The starting design is a 91-residue minibinder that lays its third strand alongside a strand of its target, an Sm domain-containing protein from Trichonephila clavata, and rests its second helix on the neighboring surface. All structures and binding effects here come from computation rather than measurement.

Target sequence: MSATVDNVPIVNPRPFLRSLVGKWVIMKLKWGLTLKGRLVISDQYVNIQLDLVEIYDGETLLSHTHTILIRCNSMVYIHELHDEECEKIVSNWQSRGEFHEIQQQG

Starting design: EIEFFILKNLKGDEISDIKIIYSGKGNEKIIEKLEKLIKNRPKAKEILKKLVKEEKDEFKEFYKKYGVKKYTIMIEFSEEEFKEFIKEILK

Backbone model:
Amino acid sequence: MSATVDNVPIVNPRPFLRSLVGKWVIMKLKWGLTLKGRLVISDQYVNIQLDLVEIYDGETLLSHTHTILIRCNSMVYIHELHDEECEKIVSNWQSRGEFHEIQQQG
Amino acid sequence: EIEFFILKNLKGDEISDIKIIYSGKGNEKIIEKLEKLIKNRPKAKEILKKLVKEEKDEFKEFYKKYGVKKYTIMIEFSEEEFKEFIKEILK
């Protein structure tokens, strides 16, 4: 029991993470904060770069930043944001006048 | 009851933005004073640069491959570590 709980069965995360590149994601950190942003890079060590990031404690927005680097061992889970939340986060960044990601379709 | 610092690096060890994430309630005025205190102390920047460098070593291959120049990292302080940090920068 304890080994299974502490070591939730791990699907190979690299194909899943690659499928998320370019998408808006929500990531839970092990000490309780939540990040919402666009997944830009995931490397072979599961280090992660998110762009256009909002940092939350529960539903409270604490801070925002253009780019954050997260180590694998800080992540509890990650999944794609729902369309309505994507619209909200894009709107937030547009209102700040700092949203350039859409115009840099590379 | 300060739990986290959010630091923004522009270029290697340079620190441009400092935000304290505070878990307690009713202490926002103290947090604002602490943020200003830290930003205005050269010793704080020196200590934070060391912590950034240590954290950056964990991303060594990432930096080499992708060349990220402008980014944020999170530095976690326990309450005891934060007290020692403040004590050190006030010397």
């Amino acid at each position: 029991m304890s080994a299974t709980v502490d070591n939730v069965p791990i699907v190979n995360p690299r194909p899943f993470l690659r499928s998320l590149v370019g998408k808006w994601v929500i990531m839970k950190l092990k000490w309780g904060l939540t990040l919402k942003g666009r997944l830009v890079i995931s490397d072979q060590y599961v280090n992660i770069q998110l762009d256009l990031v909002e940092i939350y404690d529960g539903e409270t927005l604490l801070s925002h930043t253009h780019t954050i680097l997260i180590r694998c061992n800080s992540m509890v889970y990650i999944h794609e944001l729902h369309d309505e939340e994507c619209e909200k986060i894009v709107s937030n960044w547009q209102s700040r006048g700092e949203f350039h990601e859409i115009q840099q379709q590379g | 009851e300060i739990e986290f610092f959010i630091l923004k690096n522009l270029k290697g060890d340079e620190i441009s933005d400092i935000k304290i994430i505070y878990s307690g309630k009713g202490n926002e005025k103290i947090i604002e004073k602490l943020e200003k205190l830290i930003k205005n102390r050269p010793k704080a920047k020196e200590i934070l640069k060391k912590l950034v460098k240590e954290e950056k070593d964990e991303f060594k291959e990432f930096y080499k491959k992708y060349g990220v120049k402008k980014y944020t990292i999170m530095i976690e302080f326990s309450e005891e570590e934060f007290k020692e940090f403040i004590k050190e920068i006030l010397k």

On that strand, the binder's Thr72 makes backbone hydrogen bonds with target Thr67 and Leu69, while Met74 meets target Trp31, Leu33 and Ile68. From the helix, Phe59, Phe62 and Tyr66 cover a patch that includes target Ile41, Asn47 and Leu69. Each trial mutates the working design, the best binder so far, and its mutations are kept only if the prediction improves.

## Trial 1: Lys19 and Tyr71

Does changing lysine 19 to phenylalanine and tyrosine 71 to methionine leave binding intact? No, it impairs predicted binding. Tyr71 rests against target Leu69, while Lys19 only grazes target Ser63. The variant cannot be placed reliably, so its contacts cannot tell us which mutation hurts.

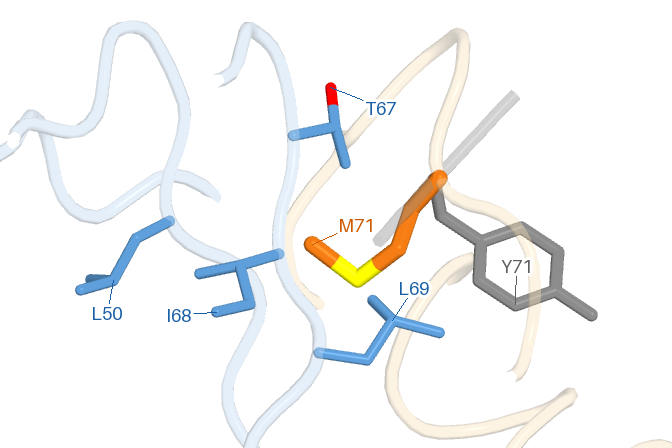
Tyrosine 71 to methionine, overlaid on the earlier pose near target Thr67 and Leu69, with the old side chain gray, the new one orange and the target blue. Throughout, dashed lines are the polar contacts of just the one model drawn; the description keeps to bonds found in a majority of the models.

## Trial 2: Ile21 and Glu76

Are isoleucine 21 to lysine and glutamate 76 to aspartate likely to strengthen binding? No, they are predicted to weaken it. Ile21 nestles against target Ile55 and Leu62, and Glu76 skims target Trp31. No dependable pose emerges, but a charge plausibly suits the greasy patch at position 21 poorly.

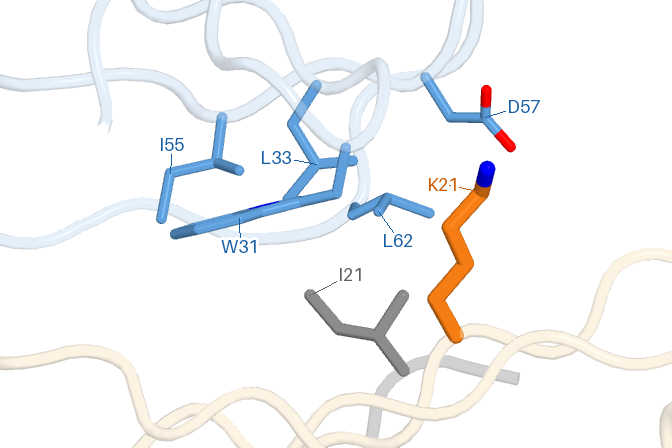
Isoleucine 21 to lysine, beside target Ile55, Asp57 and Leu62.

## Trial 3: Tyr71

Is it true that tyrosine 71 to isoleucine would favor binding? No, it is expected to disfavor it. The new arrangement is uncertain, but this lone mutation suggests that hydrophobicity is not enough: the flat ring may cover target Leu69 better than a branched chain.

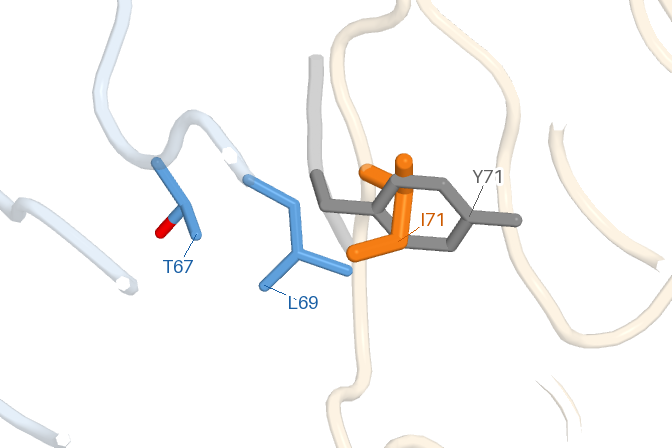
Tyrosine 71 to isoleucine, beside target Thr67 and Leu69.

## Trial 4: Phe59

Does phenylalanine 59 to alanine improve binding, or is it a liability? It's a predicted liability. The ring touches target Asn47, Leu69, Ile70 and Arg71. A methyl group probably cannot fill that space, and the variant finds no convincing position.

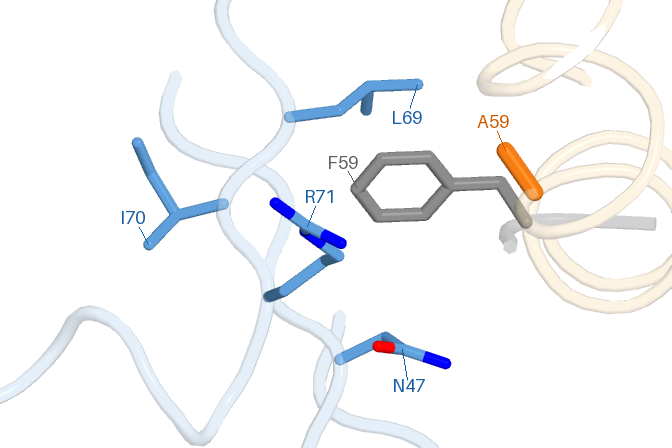
Phenylalanine 59 to alanine, overlaid on the earlier pose near target Asn47, Leu69, Ile70 and Arg71.

## Trial 5: Glu55 and Phe59

If we changed glutamate 55 to aspartate and phenylalanine 59 to tyrosine, would binding suffer? Yes, modelled binding suffers, and the pose becomes unclear. The shorter acid may strain Glu55's salt bridge to target Arg71, or the added hydroxyl may fit badly where Phe59 sits.

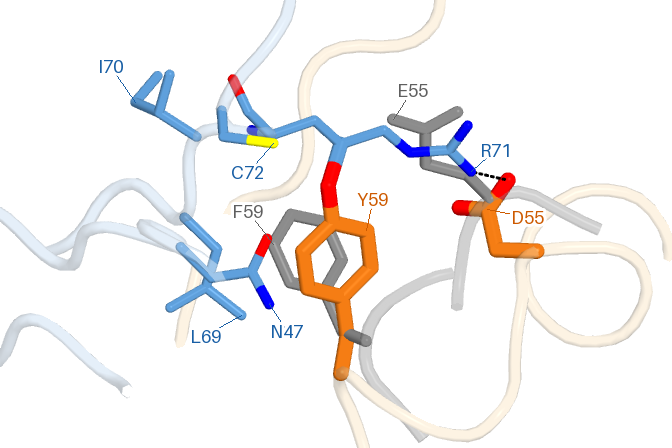
Glutamate 55 to aspartate and phenylalanine 59 to tyrosine, near target Asn47, Leu69 and Arg71.

## Trial 6: Ile21 and Thr72

Is binding preserved with isoleucine 21 to valine and threonine 72 to asparagine? No, it is computed to weaken. Valine offers target Ile55 and Leu62 less surface, and asparagine could disturb Thr72's strand pairing and hydrogen bond to target Thr65. Without a trustworthy pose, both explanations remain guesses.

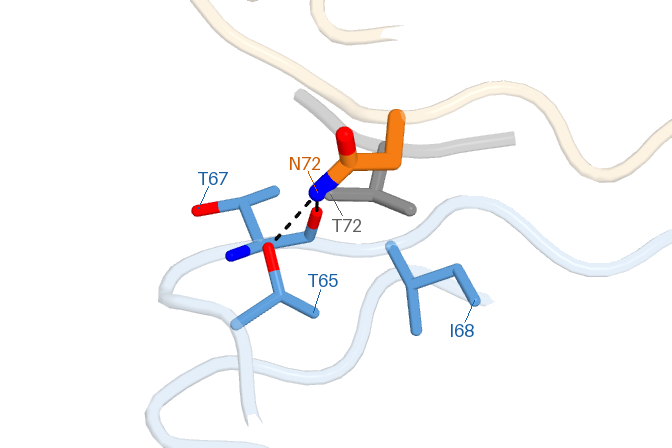
Threonine 72 to asparagine, beside target Thr65, Thr67 and Ile68.

## Trial 7: Glu76

Is glutamate 76 to proline likely to strengthen binding? Yes, the prediction improves. Glutamate hardly reaches target Trp31, whereas proline settles against it. Proline rings often stack well on aromatic faces, which may explain the gain. Pro76 joins the working design.

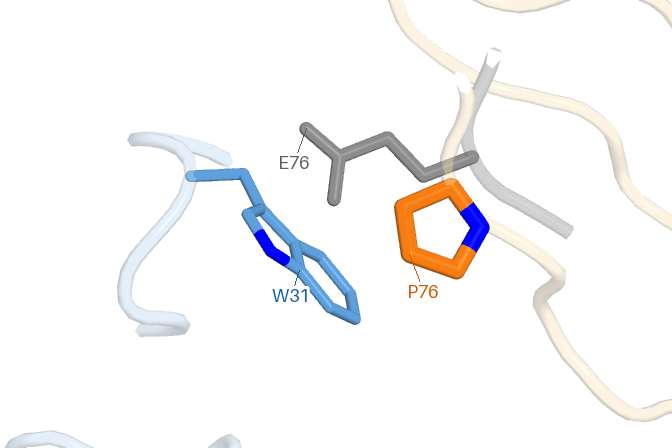
Glutamate 76 to proline, beside target Trp31.

## Trial 8: Glu55 and Val68

Would glutamate 55 to tyrosine and valine 68 to phenylalanine favor binding? No, they are predicted to disfavor it strongly, leaving no clear pose. Tyrosine cannot form the salt bridge to target Arg71 seen at the start. Val68 just brushes target Gln49 and Thr67, where a large ring might not fit.

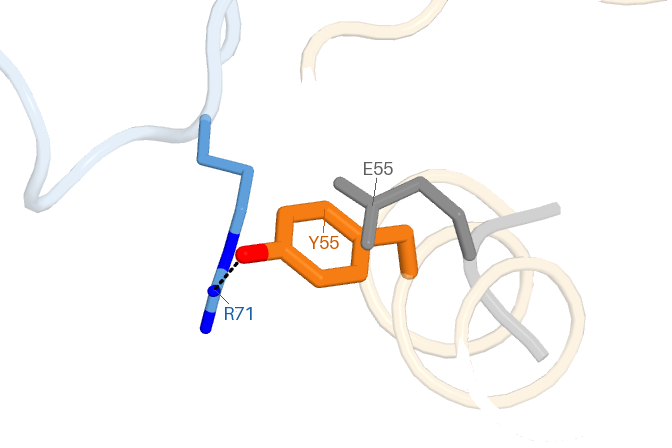
Glutamate 55 to tyrosine, beside target Arg71.

## Trial 9: Ile21 and Val68

Do isoleucine 21 to serine and valine 68 to isoleucine help or hurt? They hurt predicted binding badly. Ile21 now contacts target Leu33, Ile55, Leu62 and Ser63, a mostly oily patch that small, polar serine probably cannot cover. The variant's placement is unresolved, and extra bulk at position 68 may also contribute.

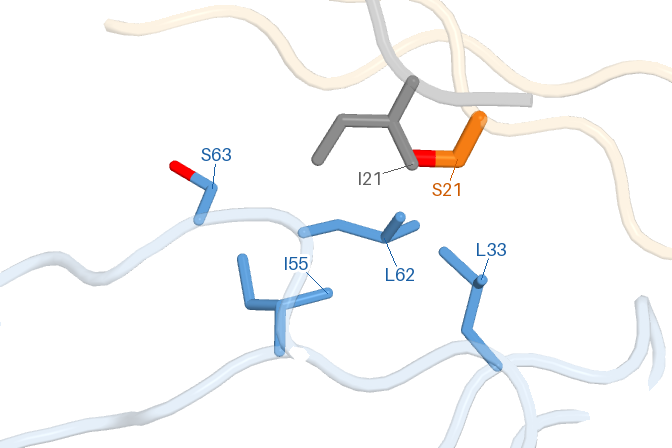
Isoleucine 21 to serine, near target Leu33, Ile55, Leu62 and Ser63.

## Trial 10: Ser23 and Ile89

Would binding suffer with serine 23 to lysine and isoleucine 89 to valine? No, it is predicted to improve greatly. Ser23 only skims target Asp57, but Lys23 hydrogen-bonds to the backbone of target Trp31 and lies against Leu33. Position 89 makes no lasting contact either way, so lysine is the likelier cause, though it isn't tested alone.

Elsewhere, binder Ile73 gains contact with target Leu69, binder Met74 trades target Trp31 for Leu33, and binder Glu61 lets go of target Tyr45. Both mutations are kept.

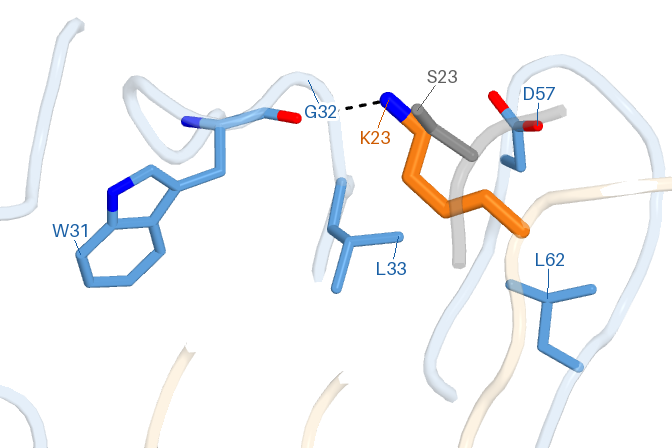
Serine 23 to lysine, near target Trp31, Leu33 and Asp57.

## Trial 11: Ile2 and Ile21

Do isoleucine 2 to phenylalanine and isoleucine 21 to phenylalanine leave binding intact? No, they impair modelled binding. Position 2 stays on target Trp31, and Phe21 adds target Leu33 to its contacts. However, binder Lys23 loses its hydrogen bond and Ile73 leaves target Leu69, suggesting that the extra bulk displaces useful interactions.

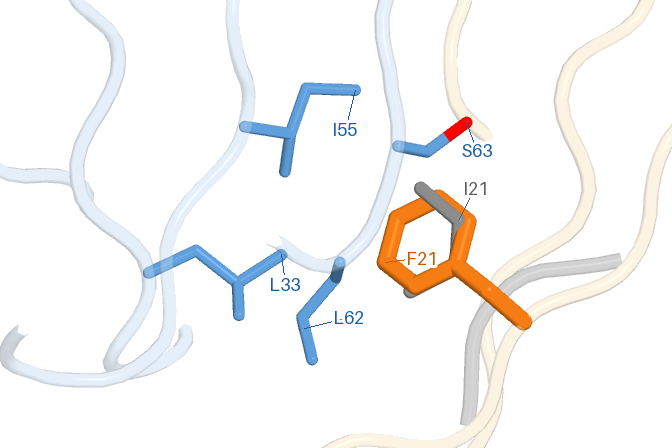
Isoleucine 21 to phenylalanine, near target Leu33, Ile55, Leu62 and Ser63.

## Trial 12: Arg41 and Tyr63

Should arginine 41 to lysine and tyrosine 63 to leucine strengthen binding? Yes, that is the prediction, and both are carried forward. Binder position 41 has no stable target contact, and position 63 grazes target Leu69 before and after. These contacts don't explain the gain, although binder Met74 does return to target Trp31.

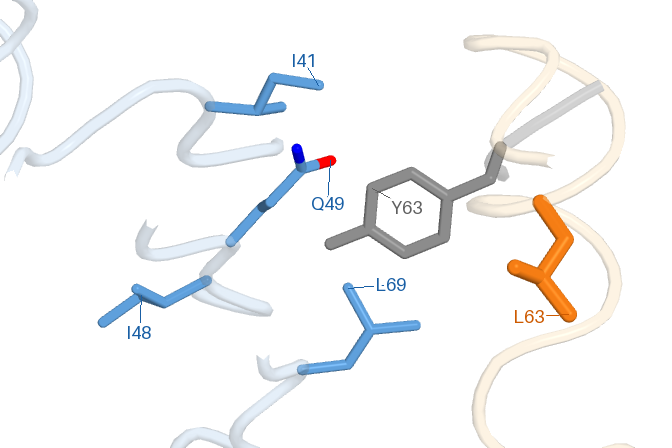
Tyrosine 63 to leucine, near target Ile41, Gln49 and Leu69.

## Trial 13: Ile21 and Tyr71

Is it true that isoleucine 21 to tryptophan and tyrosine 71 to histidine would favor binding? No, computed binding falls sharply. His71 still meets target Leu69, and Trp21 keeps target Ile55 and Leu62 but loses Ser63. Binder Ile2, Leu7 and Lys23 also stop packing against target Trp31, Ile55 and Leu33, respectively, perhaps because tryptophan props the surfaces apart.

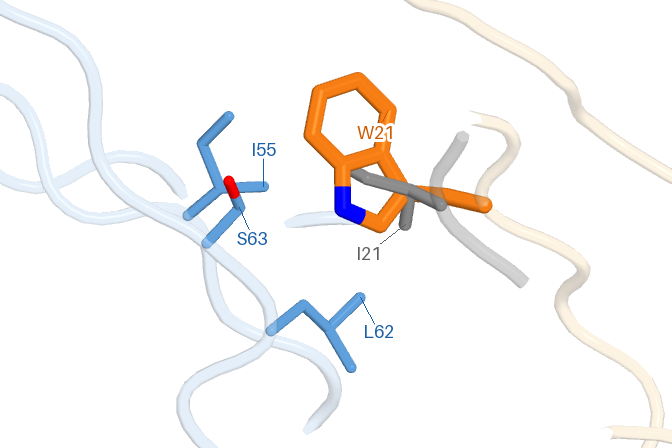
Isoleucine 21 to tryptophan, beside target Ile55, Leu62 and Ser63.

## Trial 14: Ile21 and Tyr71 again

Are isoleucine 21 to leucine and tyrosine 71 to isoleucine an improvement or a liability? They are a large predicted liability. Leu21 retains target Ile55 and Leu62 but misses Ser63, while Ile71 still touches target Leu69. So little changes that shape may be the issue, and Ile71 is already unfavorable alone in trial 3.

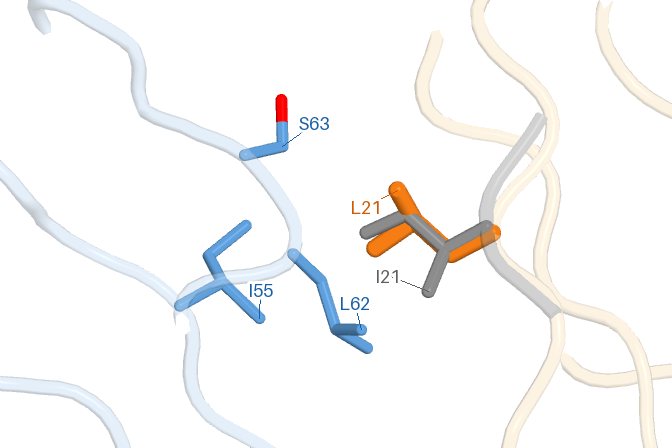
Isoleucine 21 to leucine, beside target Ile55, Leu62 and Ser63.

## Trial 15: Ile21 and Val68 again

If isoleucine 21 to leucine came with valine 68 to isoleucine, would binding suffer? Yes, predicted binding suffers greatly. Leu21 again misses target Ser63, and binder Leu7 loses target Ile55. Ile68 brushes target Ile41 and Leu69 as well as Gln49, but such faint contacts apparently offer little.

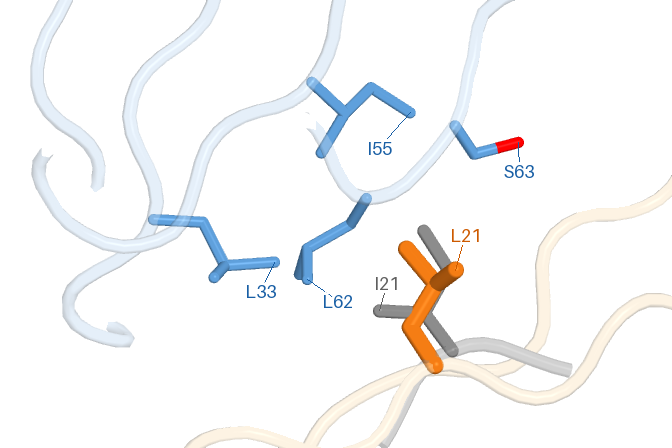
Isoleucine 21 to leucine, near target Leu33, Ile55, Leu62 and Ser63.

## Trial 16: Asn27 and Phe59

Does binding hold up with asparagine 27 to aspartate and phenylalanine 59 to valine? No, it is expected to weaken. Neither residue at position 27 engages the target consistently. Val59 reduces the ring's broad contact to a light touch on target Leu69, and binder Glu58 stops packing against target Arg71. As with alanine, the side chain is probably too small.

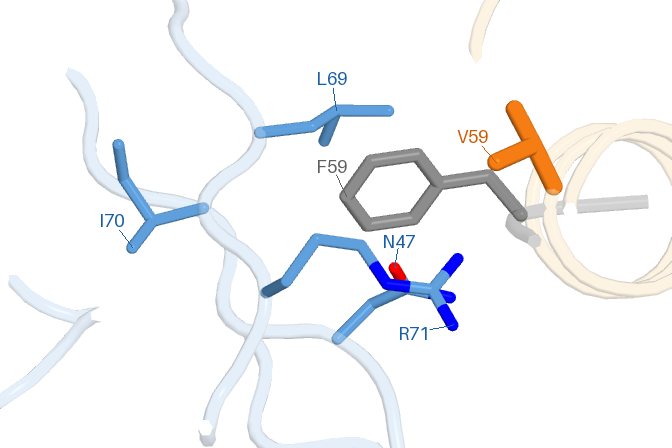
Phenylalanine 59 to valine, near target Asn47, Leu69, Ile70 and Arg71.

## Trial 17: Phe4 and Val68

Are phenylalanine 4 to tyrosine and valine 68 to isoleucine likely to strengthen binding? No, they are predicted to weaken it severely. Position 4 has no persistent target contact. Where Val68 grazes target Gln49, Ile68 presses on target Ile41. Meanwhile, binder Glu58 loses its salt bridge and packing with target Arg71, and Phe59 leaves target Asn47. The added bulk may nudge the helix aside, though Tyr4 could also affect the fold.

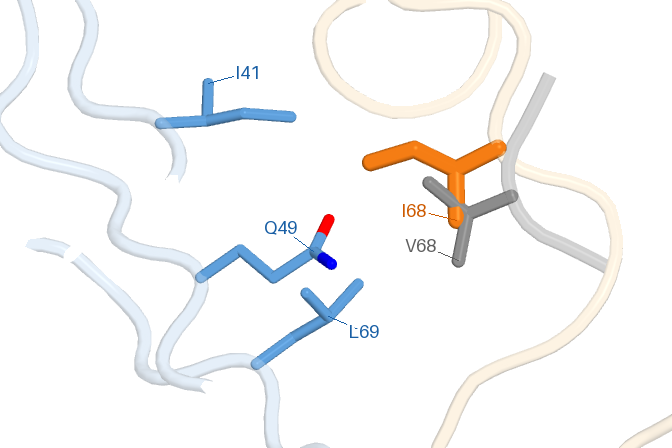
Valine 68 to isoleucine, near target Ile41, Gln49 and Leu69.

## What this target wants

The best design comes from trial 12 and is predicted to bind far better than the start. It carries serine 23 to lysine, arginine 41 to lysine, tyrosine 63 to leucine, glutamate 76 to proline and isoleucine 89 to valine.

Final design: EIEFFILKNLKGDEISDIKIIYKGKGNEKIIEKLEKLIKNKPKAKEILKKLVKEEKDEFKEFLKKYGVKKYTIMIPFSEEEFKEFIKEVLK

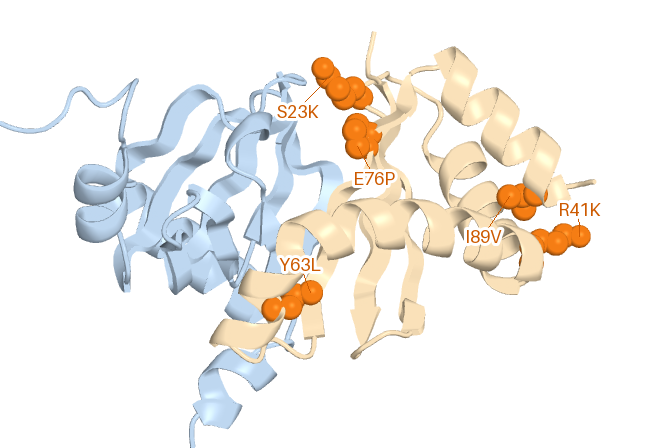
The final complex, with the target pale blue, the binder pale orange and side chains that differ from the start as orange spheres.

The predictions favor a binder that pairs strands through Thr72 and surrounds that pairing with well-fitted nonpolar side chains. Aromatic Phe59, Phe62, Tyr66 and Tyr71 cover the surface around target Leu69 and Ile41, while acidic Glu58 meets target Arg71. Hydrophobic Ile21 and Met74 sit around target Ile55. Near target Trp31, the favored choices are a compact proline at position 76 and a lysine at 23 that reaches the target's backbone.

The predictions discourage shrinking Phe59 or replacing Tyr71. They also disfavor every variant that replaces Ile21 or enlarges Val68, although those mutations always come with a partner. At these sites, shape seems to matter as much as hydrophobicity.